# Designing a nanobody against the protease Prp

The target was the bacterial ribosomal processing cysteine protease Prp.

Target sequence: MTRVVYKKNHGHYFECTGHSNYDQNGKDLVCAAVSTLCCTLANSLMEKGIEPIAYEDGAVVIRTSEEDLETSTIFHTVMIGFDCLAEQYGDYIEIF

Starting nanobody, numbered sequentially along the chain: EVQLVESGGGLVQAGGSLRLSCVASGITSDMTNAAWYRQPPGNERDWVATILEKGAYEADSVKGRFTVSRDNAKNTLYLQMNSLEPEDTATYYCWDIKENIWGQGTLVTVSS

The predicted pose of the binder on its target:
Amino acid sequence: MTRVVYKKNHGHYFECTGHSNYDQNGKDLVCAAVSTLCCTLANSLMEKGIEPIAYEDGAVVIRTSEEDLETSTIFHTVMIGFDCLAEQYGDYIEIF
Amino acid sequence: EVQLVESGGGLVQAGGSLRLSCVASGITSDMTNAAWYRQPPGNERDWVATILEKGAYEADSVKGRFTVSRDNAKNTLYLQMNSLEPEDTATYYCWDIKENIWGQGTLVTVSS
């Protein structure tokens, strides 16, 4: 089960932890999608000078106090991606 | 409303030890992802140590001398500081990462 947390509080907080237990024919697809969304978020923010607190297998943690439109749009866009993924694979991903 | 209160600072001789505490109070703080920073006199805040659900990390300058830990039952973050050096003199702050809340700081002075 992949656990995703997003909070908009004095800036932005994002956390993605855990592993997908979706097996058989779809396991690689869910893991790849989660990894791509996390990578997109982390690297887009790093290009702006925002460094993740953790960025490794099984743990992505990002906190920023930046509230500008560009930063907020990056988080919003990536979270739409996670919402889309959870709609189709909700047994393997939880968003909080 | 969440508040963080640091304690345990003071004056200590080089080579000595101190243990800092940061107590979270209020309804929402759990200190799951938290950190210690320090601000030497006349300088910017520097990262000291971070504790996450999955592990603890210390800055290279304090690795082996400082250890960050947490007591979840007490909502308390700790920093054990050993082999203190004059360069460790600073105001030490705790940070609740999830809530983006900082404590007021505790002063540590290391004399030679």
């Amino acid at each position: 089960m992949t656990r995703v947390v997003y909070k908009k509080n004095h800036g932005h907080y994002f956390e993605c932890t855990g592993h997908s237990n979706y097996d058989q024919n779809g396991k690689d697809l869910v893991c790849a999608a989660v990894s791509t969304l996390c990578c997109t978020l982390a690297n887009s923010l790093m290009e702006k000078g925002i460094e993740p607190i953790a960025y490794e297998d099984g743990a992505v943690v990002i906190r920023t106090s930046e509230e500008d439109l560009e930063t907020s749009t990056i988080f919003h866009t990536v979270m739409i991606g996670f919402d889309c993924l959870a709609e189709q694979y909700g047994d393997y991903i939880e968003i909080f | 409303e969440v508040q963080l209160v640091e304690s345990g600072g003071g004056l200590v001789q080089a080579g000595g030890s101190l243990r800092l505490s940061c107590v979270a109070s209020g309804i929402t703080s759990d200190m799951t992802n938290a950190a210690w920073y320090r601000q030497p006199p006349g300088n910017e805040r520097d990262w000291v140590a971070t504790i996450l659900e999955k592990g603890a990390y210390e800055a290279d300058s304090v690795k082996g001398r400082f250890t960050v830990s947490r007591d979840n039952a007490k909502n308390t973050l700790y920093l054990q500081m050993n082999s203190l050096e004059p360069e460790d003199t600073a105001t030490y702050y705790c940070w609740d990462i999830k809530e983006n809340i900082w404590g007021q700081g505790t002063l540590v002075t290391v004399s030679s």

All structures and binding effects described here came from computation, and none was measured.

## CDR2 and CDR3 along the target's strands

The first candidate was K54R/I97F/E99S. In CDR2, K54 rested against target A59. In CDR3, I97 packed against target Y13, I53 and R63 and made a backbone hydrogen bond to R63, while E99 formed a salt bridge with target K7. The set was classified as reducing predicted affinity, and the starting sequence remained the working design. No reliable pose emerged. Crowding by phenylalanine or loss of the salt bridge may have contributed.

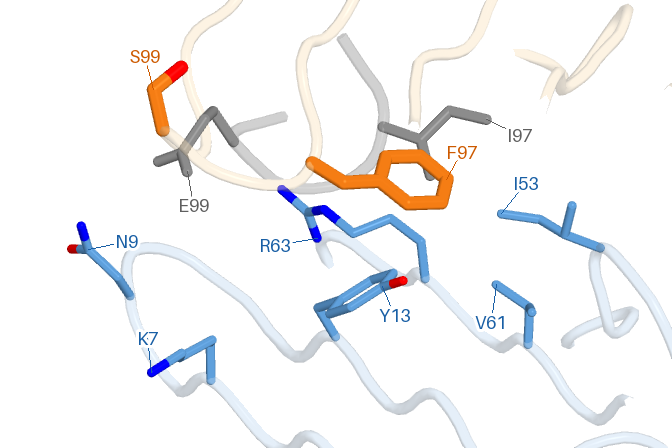
I97F and E99S near target K7, Y13, I53 and R63, with old side chains in gray, new ones in orange and target residues in blue. Throughout, dashed lines are the polar contacts of just the one model drawn; the discussion ignores those that don't recur across predictions.

Next came A56T/Y57K/K98R. A56 had no lasting contact, and Y57 hydrogen-bonded to target E56. K98 lay against target Y13, near the like charge of R3, with backbone hydrogen bonds to N9 and R63. This candidate was predicted to perform far better and became the working design. T56 stayed uninvolved and K57 only grazed target I53, but R98 kept the lysine's contacts and added a salt bridge to target E15. Arginine's longer reach and broad charged tip offered the likeliest explanation, although that replacement was not isolated.

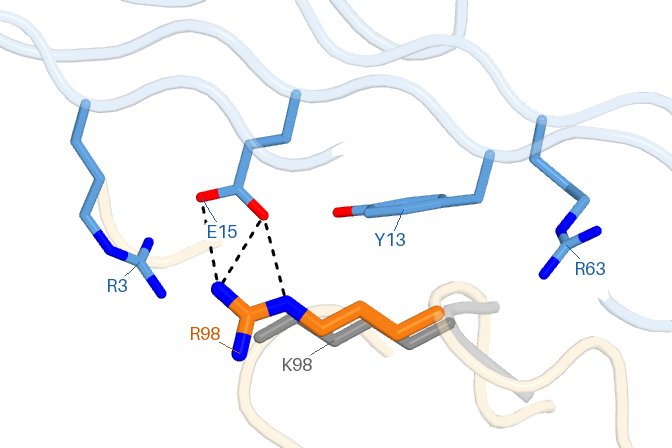
K98R beside target R3, Y13, E15 and R63.

K57L/N100D replaced the lysine grazing target I53 and a CDR3 asparagine that packed against target H10 and R63, hydrogen-bonding to S65 and the H10 backbone. Judged against the working design, the modelled hold was far looser, and the pair was dropped. The complex could not be placed with confidence. Aspartate resembles asparagine in shape, but its charge and inability to donate a side-chain hydrogen bond may have suited this site poorly.

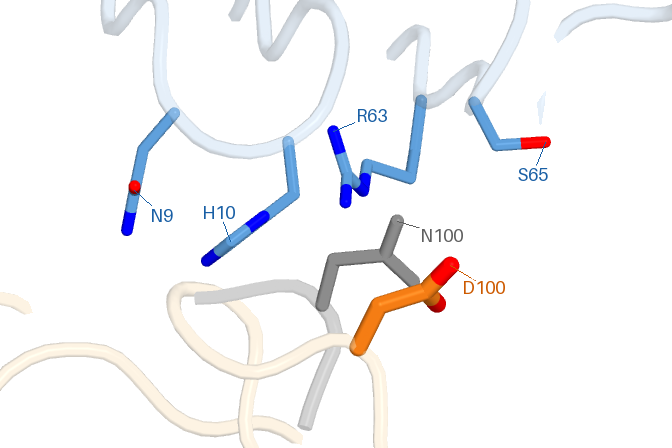
N100D among target N9, H10, R63 and S65.

T50V/L52Y altered two lightly engaged CDR2 residues: T50 brushed target I53, and L52 brushed target I53 and A54. There was reason to expect weaker binding, so neither was kept. V50 packed on target I53, and Y52 lay across target A54, E56 and A59, hydrogen-bonding to E56. Other contacts appeared too, but binder W95 lost target I53 and binder N100 lost target H10. The larger ring may have gained its contacts by unsettling CDR3.

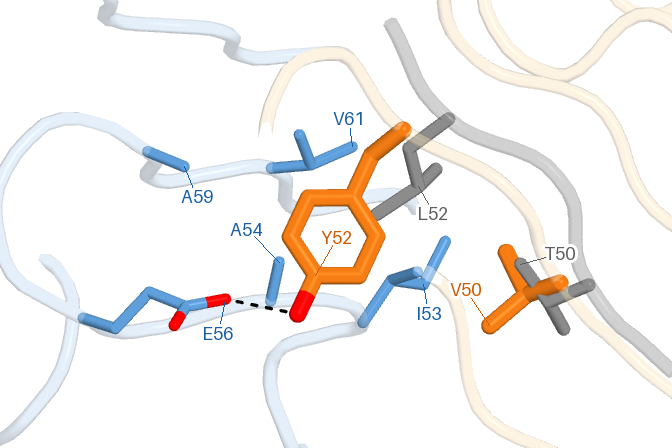
T50V and L52Y facing target I53, A54, E56 and A59.

L52Y/I97L/R98L combined that tyrosine with replacements of I97, seated against target Y13, I53 and R63, and R98, the partner of target E15. Predicted binding fell sharply, and the working design stood. The pose was too uncertain to read. Leucine at 98 could not form a salt bridge, and leucine at 97 branched differently from isoleucine, so either might have disturbed the loop.

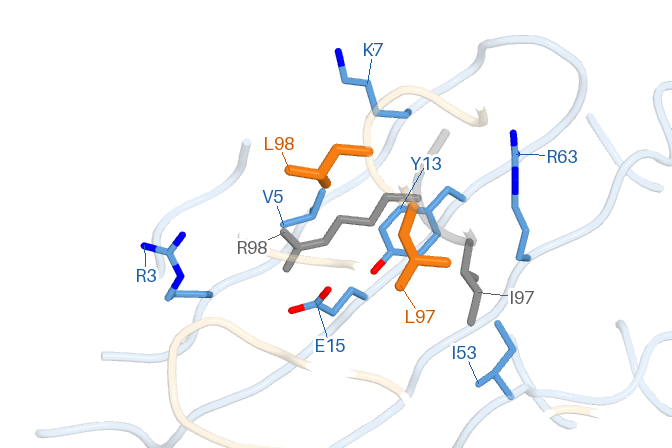
I97L and R98L near target Y13, E15, I53 and R63.

## CDR1 and the neighbouring CDR3 contacts

N33Y/I97V/R98S changed the same CDR3 pair along with N33 in CDR1, which hydrogen-bonded to target Y13 and E15. The candidate was classed as strongly reducing predicted affinity and was set aside. It gave no dependable complex. Valine and serine offered less surface around target Y13 and serine had no charge for E15, while tyrosine may have been too bulky at 33.

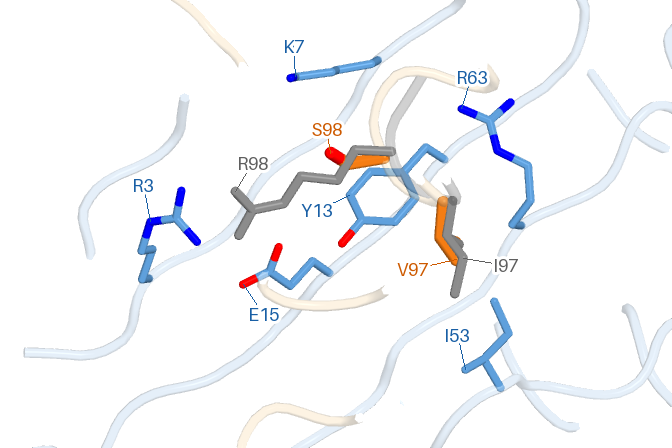
I97V and R98S beside target Y13, E15, I53 and R63.

N33Y/W95S/N100L replaced both hydrogen-bonding asparagines and W95, whose ring lay against target I53 and R63. It performed far worse than the working design in the predictions and was discarded. No trustworthy arrangement was found. Removing the broad tryptophan ring plausibly cost important packing, though the other replacements could have shared the blame.

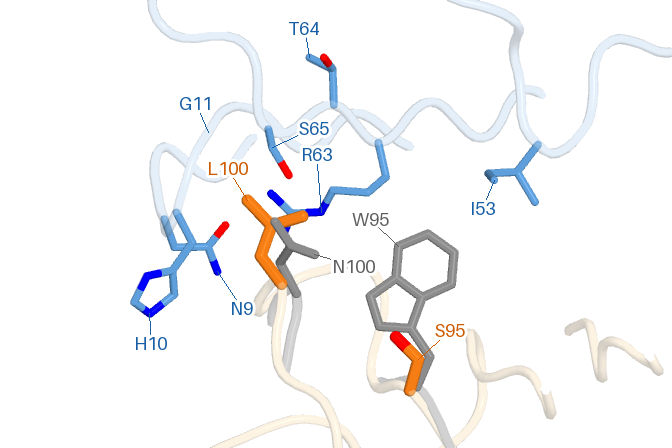
W95S and N100L near target H10, I53, R63 and S65, overlaid on the working design's pose.

## The flanking loop residues

L52P/K57R/N100D changed two light CDR2 contacts near target I53 and the asparagine beside target H10, R63 and S65. The computed hold was much looser, and nothing was carried forward. The binding geometry remained unresolved. Aspartate at 100 was again a suspect, and proline at 52 may have strained the CDR2 backbone.

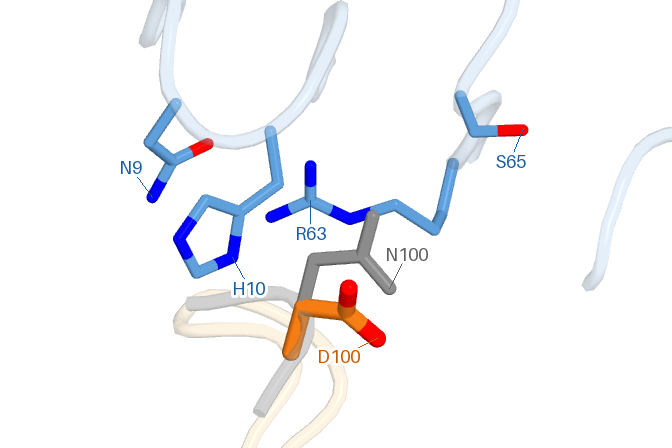
N100D with target N9, H10, R63 and S65.

N100G/I101V removed that asparagine's side chain and shortened I101, which only skimmed target H10. Binding was expected to be neither stronger nor weaker, so the working design was retained. G100 made slight contact with target H10 and R63, and V101 still skimmed H10. The asparagine's hydrogen bonds therefore seemed dispensable, perhaps because glycine let the loop adjust without introducing bulk or charge.

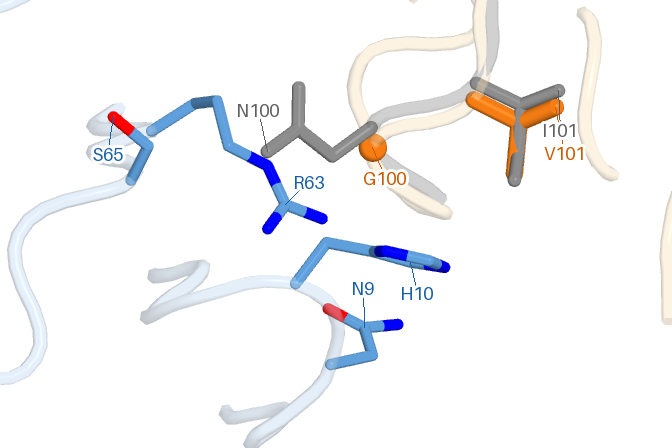
N100G and I101V near target N9, H10, R63 and S65.

N33V/K54E/E99L replaced three polar contacts. N33 bonded to target Y13 and E15, K54 now bonded to the backbone of target D57, and E99 paired with target K7 and hydrogen-bonded to N9. Predicted binding stayed about level, and the candidate was not adopted. V33 lightly met target Y13, E15 and V61, E54 had no stable partner, and L99 grazed target N9, H10 and R63. Binder K57 gained a hydrogen bond to the target I53 backbone. The K7 salt bridge appeared nonessential, though gains and losses may have cancelled.

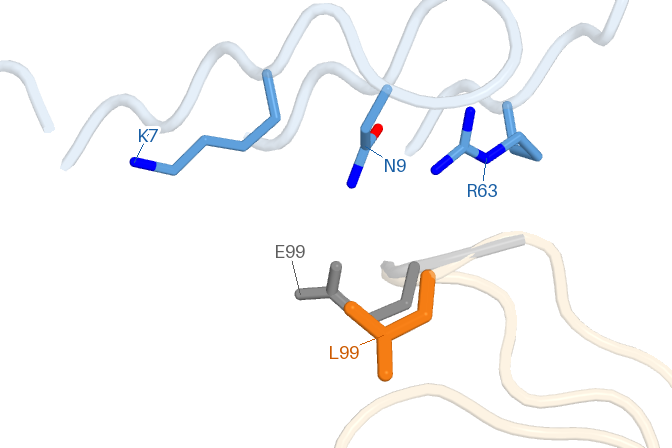
E99L beside target K7, N9 and R63.

## Around target Y13 and E15

N33T/I97F/I101D altered the asparagine bonded to target Y13 and E15, the isoleucine packed against target Y13, I53 and R63, and the light contact with target H10. The set was classed as greatly lowering predicted affinity and was left behind. No convincing pose resulted. Both candidates with F97 had now behaved this way, suggesting that an aromatic ring fitted poorly there.

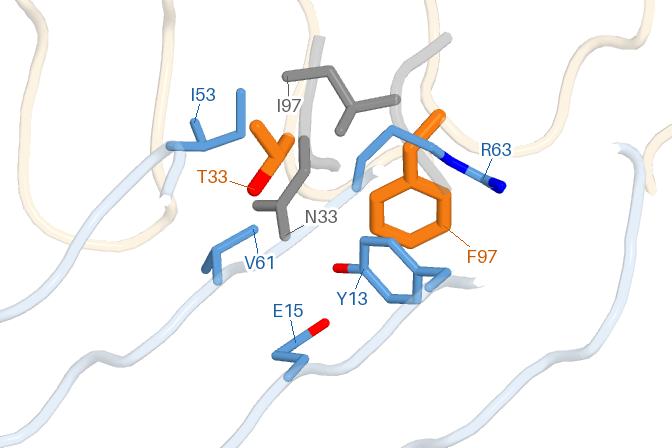
N33T and I97F near target Y13, E15, I53, V61 and R63, superimposed on the working design's pose.

N33V/K54G replaced the side chains bonded to target Y13 and E15 and to the target D57 backbone. It was predicted to perform worse, leaving the working design unchanged. V33 again made only faint contacts and G54 made no lasting one, although binder K57 gained a salt bridge to target E56. Since V33 had appeared in a neutral candidate, glycine was the more likely liability, possibly by making CDR2 too flexible.

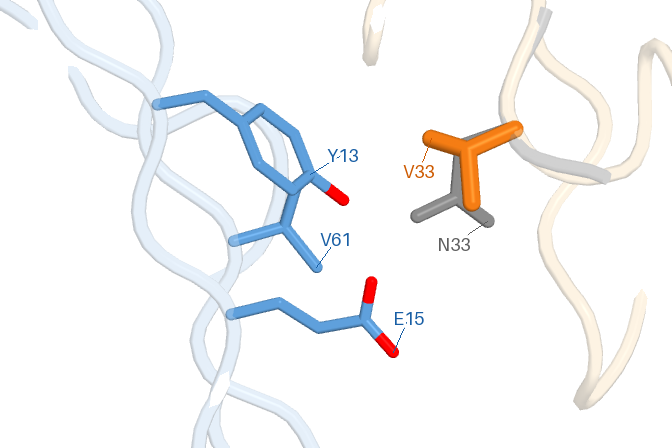
N33V facing target Y13, E15 and V61.

K54F/R98Q/N100Q changed the residues that engaged the target's D57 backbone, its Y13 and E15, and its H10, R63 and S65, respectively. The modelled hold was far looser, and the candidate was rejected. Its contacts could not be assigned reliably. Glutamine at 98 lacked the charge to pair with target E15, and the longer amide at 100 may have been hard to accommodate.

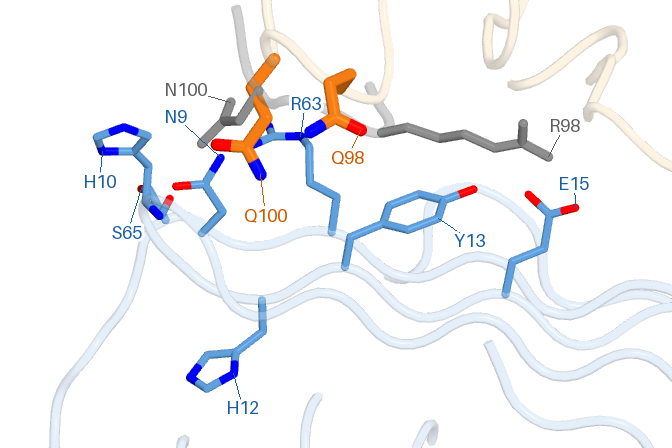
R98Q and N100Q near target H10, Y13, E15, R63 and S65.

## The CDR2 turn and CDR1

N33V/E53P/K54N replaced the residues bonded to target Y13, E15 and the D57 backbone, together with binder E53, which sat near the like charge of target E15. There was reason to expect stronger binding, and this became the working design. V33 remained a light contact, P53 packed on target T17, and N54 hydrogen-bonded to target E56 while resting on A59. Binder L52 also settled against target A54. Comparison with N33V/K54G pointed to the CDR2 pair, which probably relieved charge repulsion and steadied the turn.

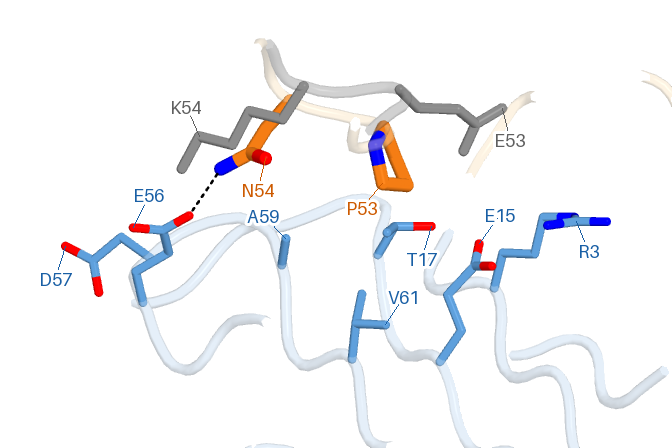
E53P and K54N near target E15, T17, E56, D57 and A59.

M31L/T32E changed two CDR1 residues with no persistent target contact. Predicted binding went up, and both replacements joined the working design. Neither L31 nor E32 made a lasting contact either, so the interface did not explain the gain.

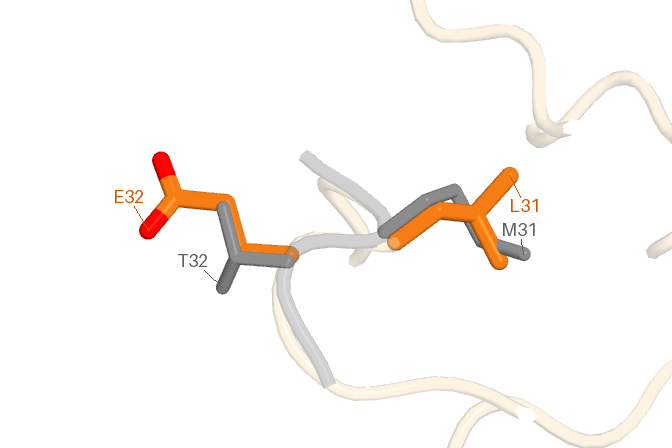
M31L and T32E, with no target residue close enough to be drawn.

## CDR3 beside the H10 loop

V33L/R98Y/N100Q replaced the valine grazing target Y13, E15 and V61, the arginine paired with target E15, and the asparagine against target H10. It was classified as sharply reducing predicted affinity and was not retained. No credible docking emerged. As with leucine, serine and glutamine at 98, losing the positive charge was a plausible cause, though never tested alone.

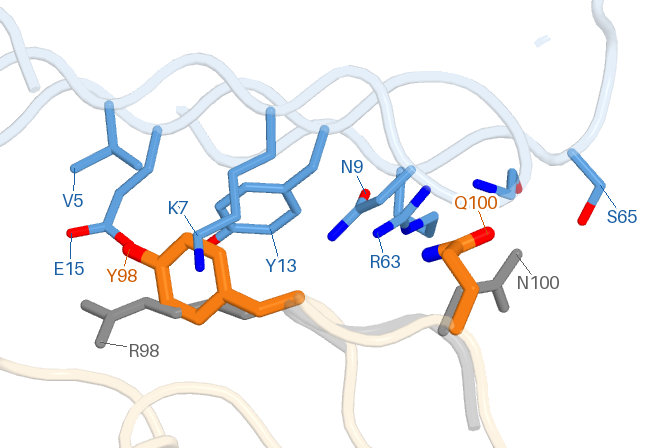
R98Y and N100Q near target H10, Y13, E15, R63 and S65, laid over the working design's pose.

V33I/E99R/N100F changed the same valine and asparagine, plus the glutamate bound to target K7 and N9. Its computed performance was far worse, and the working design stood. I33 packed on target E15 and V61, and F100 on target H10 and R63 without the former hydrogen bonds. R99 found no steady partner. Binder L52 lost target V61, and binder N54 lost target E56 and A59. Arginine may have been repelled by target K7, while the added bulk may have shifted CDR2 away.

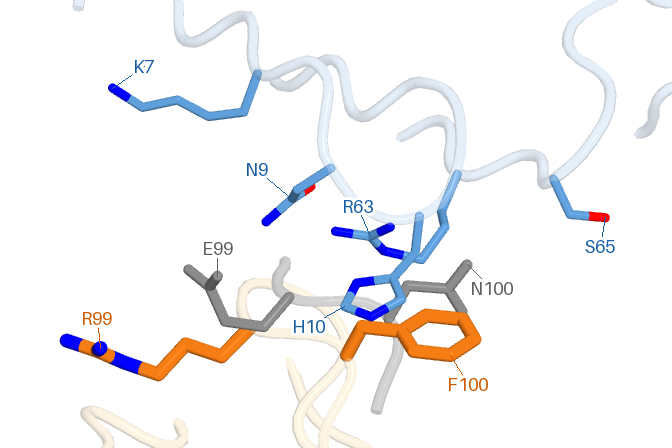
E99R and N100F beside target K7, N9, H10, R63 and S65.

N54G/N100D replaced the asparagine engaging target E56 and A59 and the one engaging target H10, R63 and S65. The predicted hold was looser, and the pair was not kept. G54 lost its contacts. D100 still packed on target H10 and R63, with a backbone hydrogen bond to H10, but no longer bonded to S65. Binder W95 also lost target I53, and binder E99 lost target N9. Both loops seemed less well seated, consistent with earlier candidates carrying either replacement.

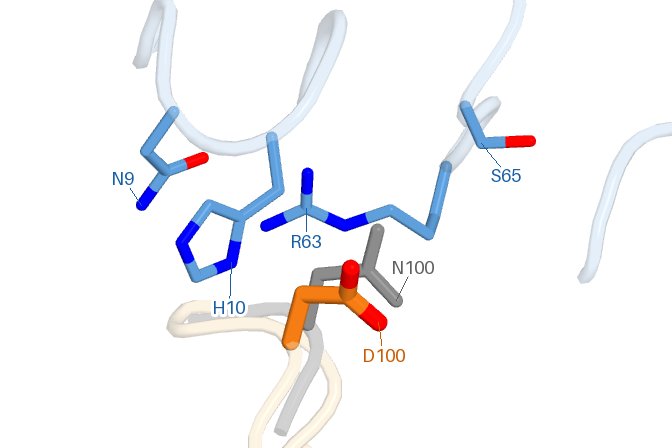
N100D near target N9, H10, R63 and S65.

## What the target wants from a binder

The best design carried M31L/T32E/N33V/E53P/K54N/A56T/Y57K/K98R. It had a confidently modelled interface and was predicted to bind far better than the starting nanobody.

Final sequence: EVQLVESGGGLVQAGGSLRLSCVASGITSDLEVAAWYRQPPGNERDWVATILPNGTKEADSVKGRFTVSRDNAKNTLYLQMNSLEPEDTATYYCWDIRENIWGQGTLVTVSS

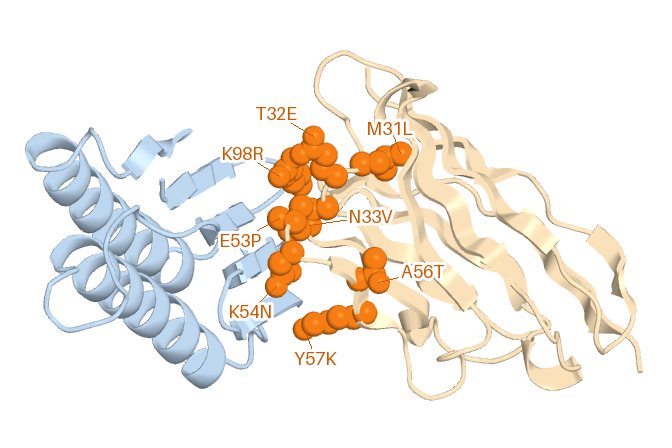
The whole final complex, with the target in pale blue, the binder in pale orange and side chains that differ from the start as orange spheres.

The predictions favored a CDR3 anchor of a broad aromatic at 95 and isoleucine at 97, packed against target I53 and R63, with I97 also meeting target Y13. Beside them they favored arginine at 98, pairing with target E15 while its backbone bonded to target N9 and R63. Glutamate at 99 and asparagine at 100 suited the target's K7, N9, H10 and S65 region, though leucine at 99 and glycine at 100 each appeared in a neutral candidate.

In CDR2, the predictions favored leucine at 52 against target A54 and V61, proline at 53 against target E15 and T17, and asparagine at 54 and lysine at 57 to engage target E56. In CDR1 they accepted a compact valine at 33 and preferred the L31/E32 pair for reasons the contacts did not reveal.

They disfavored candidates with an uncharged residue at 98, substitutes for W95 or I97, arginine at 99, aspartate or larger side chains at 100, tyrosine or proline at 52, or glycine at 54. Because replacements always came in groups, these preferences were firmer for the combinations than for any single residue.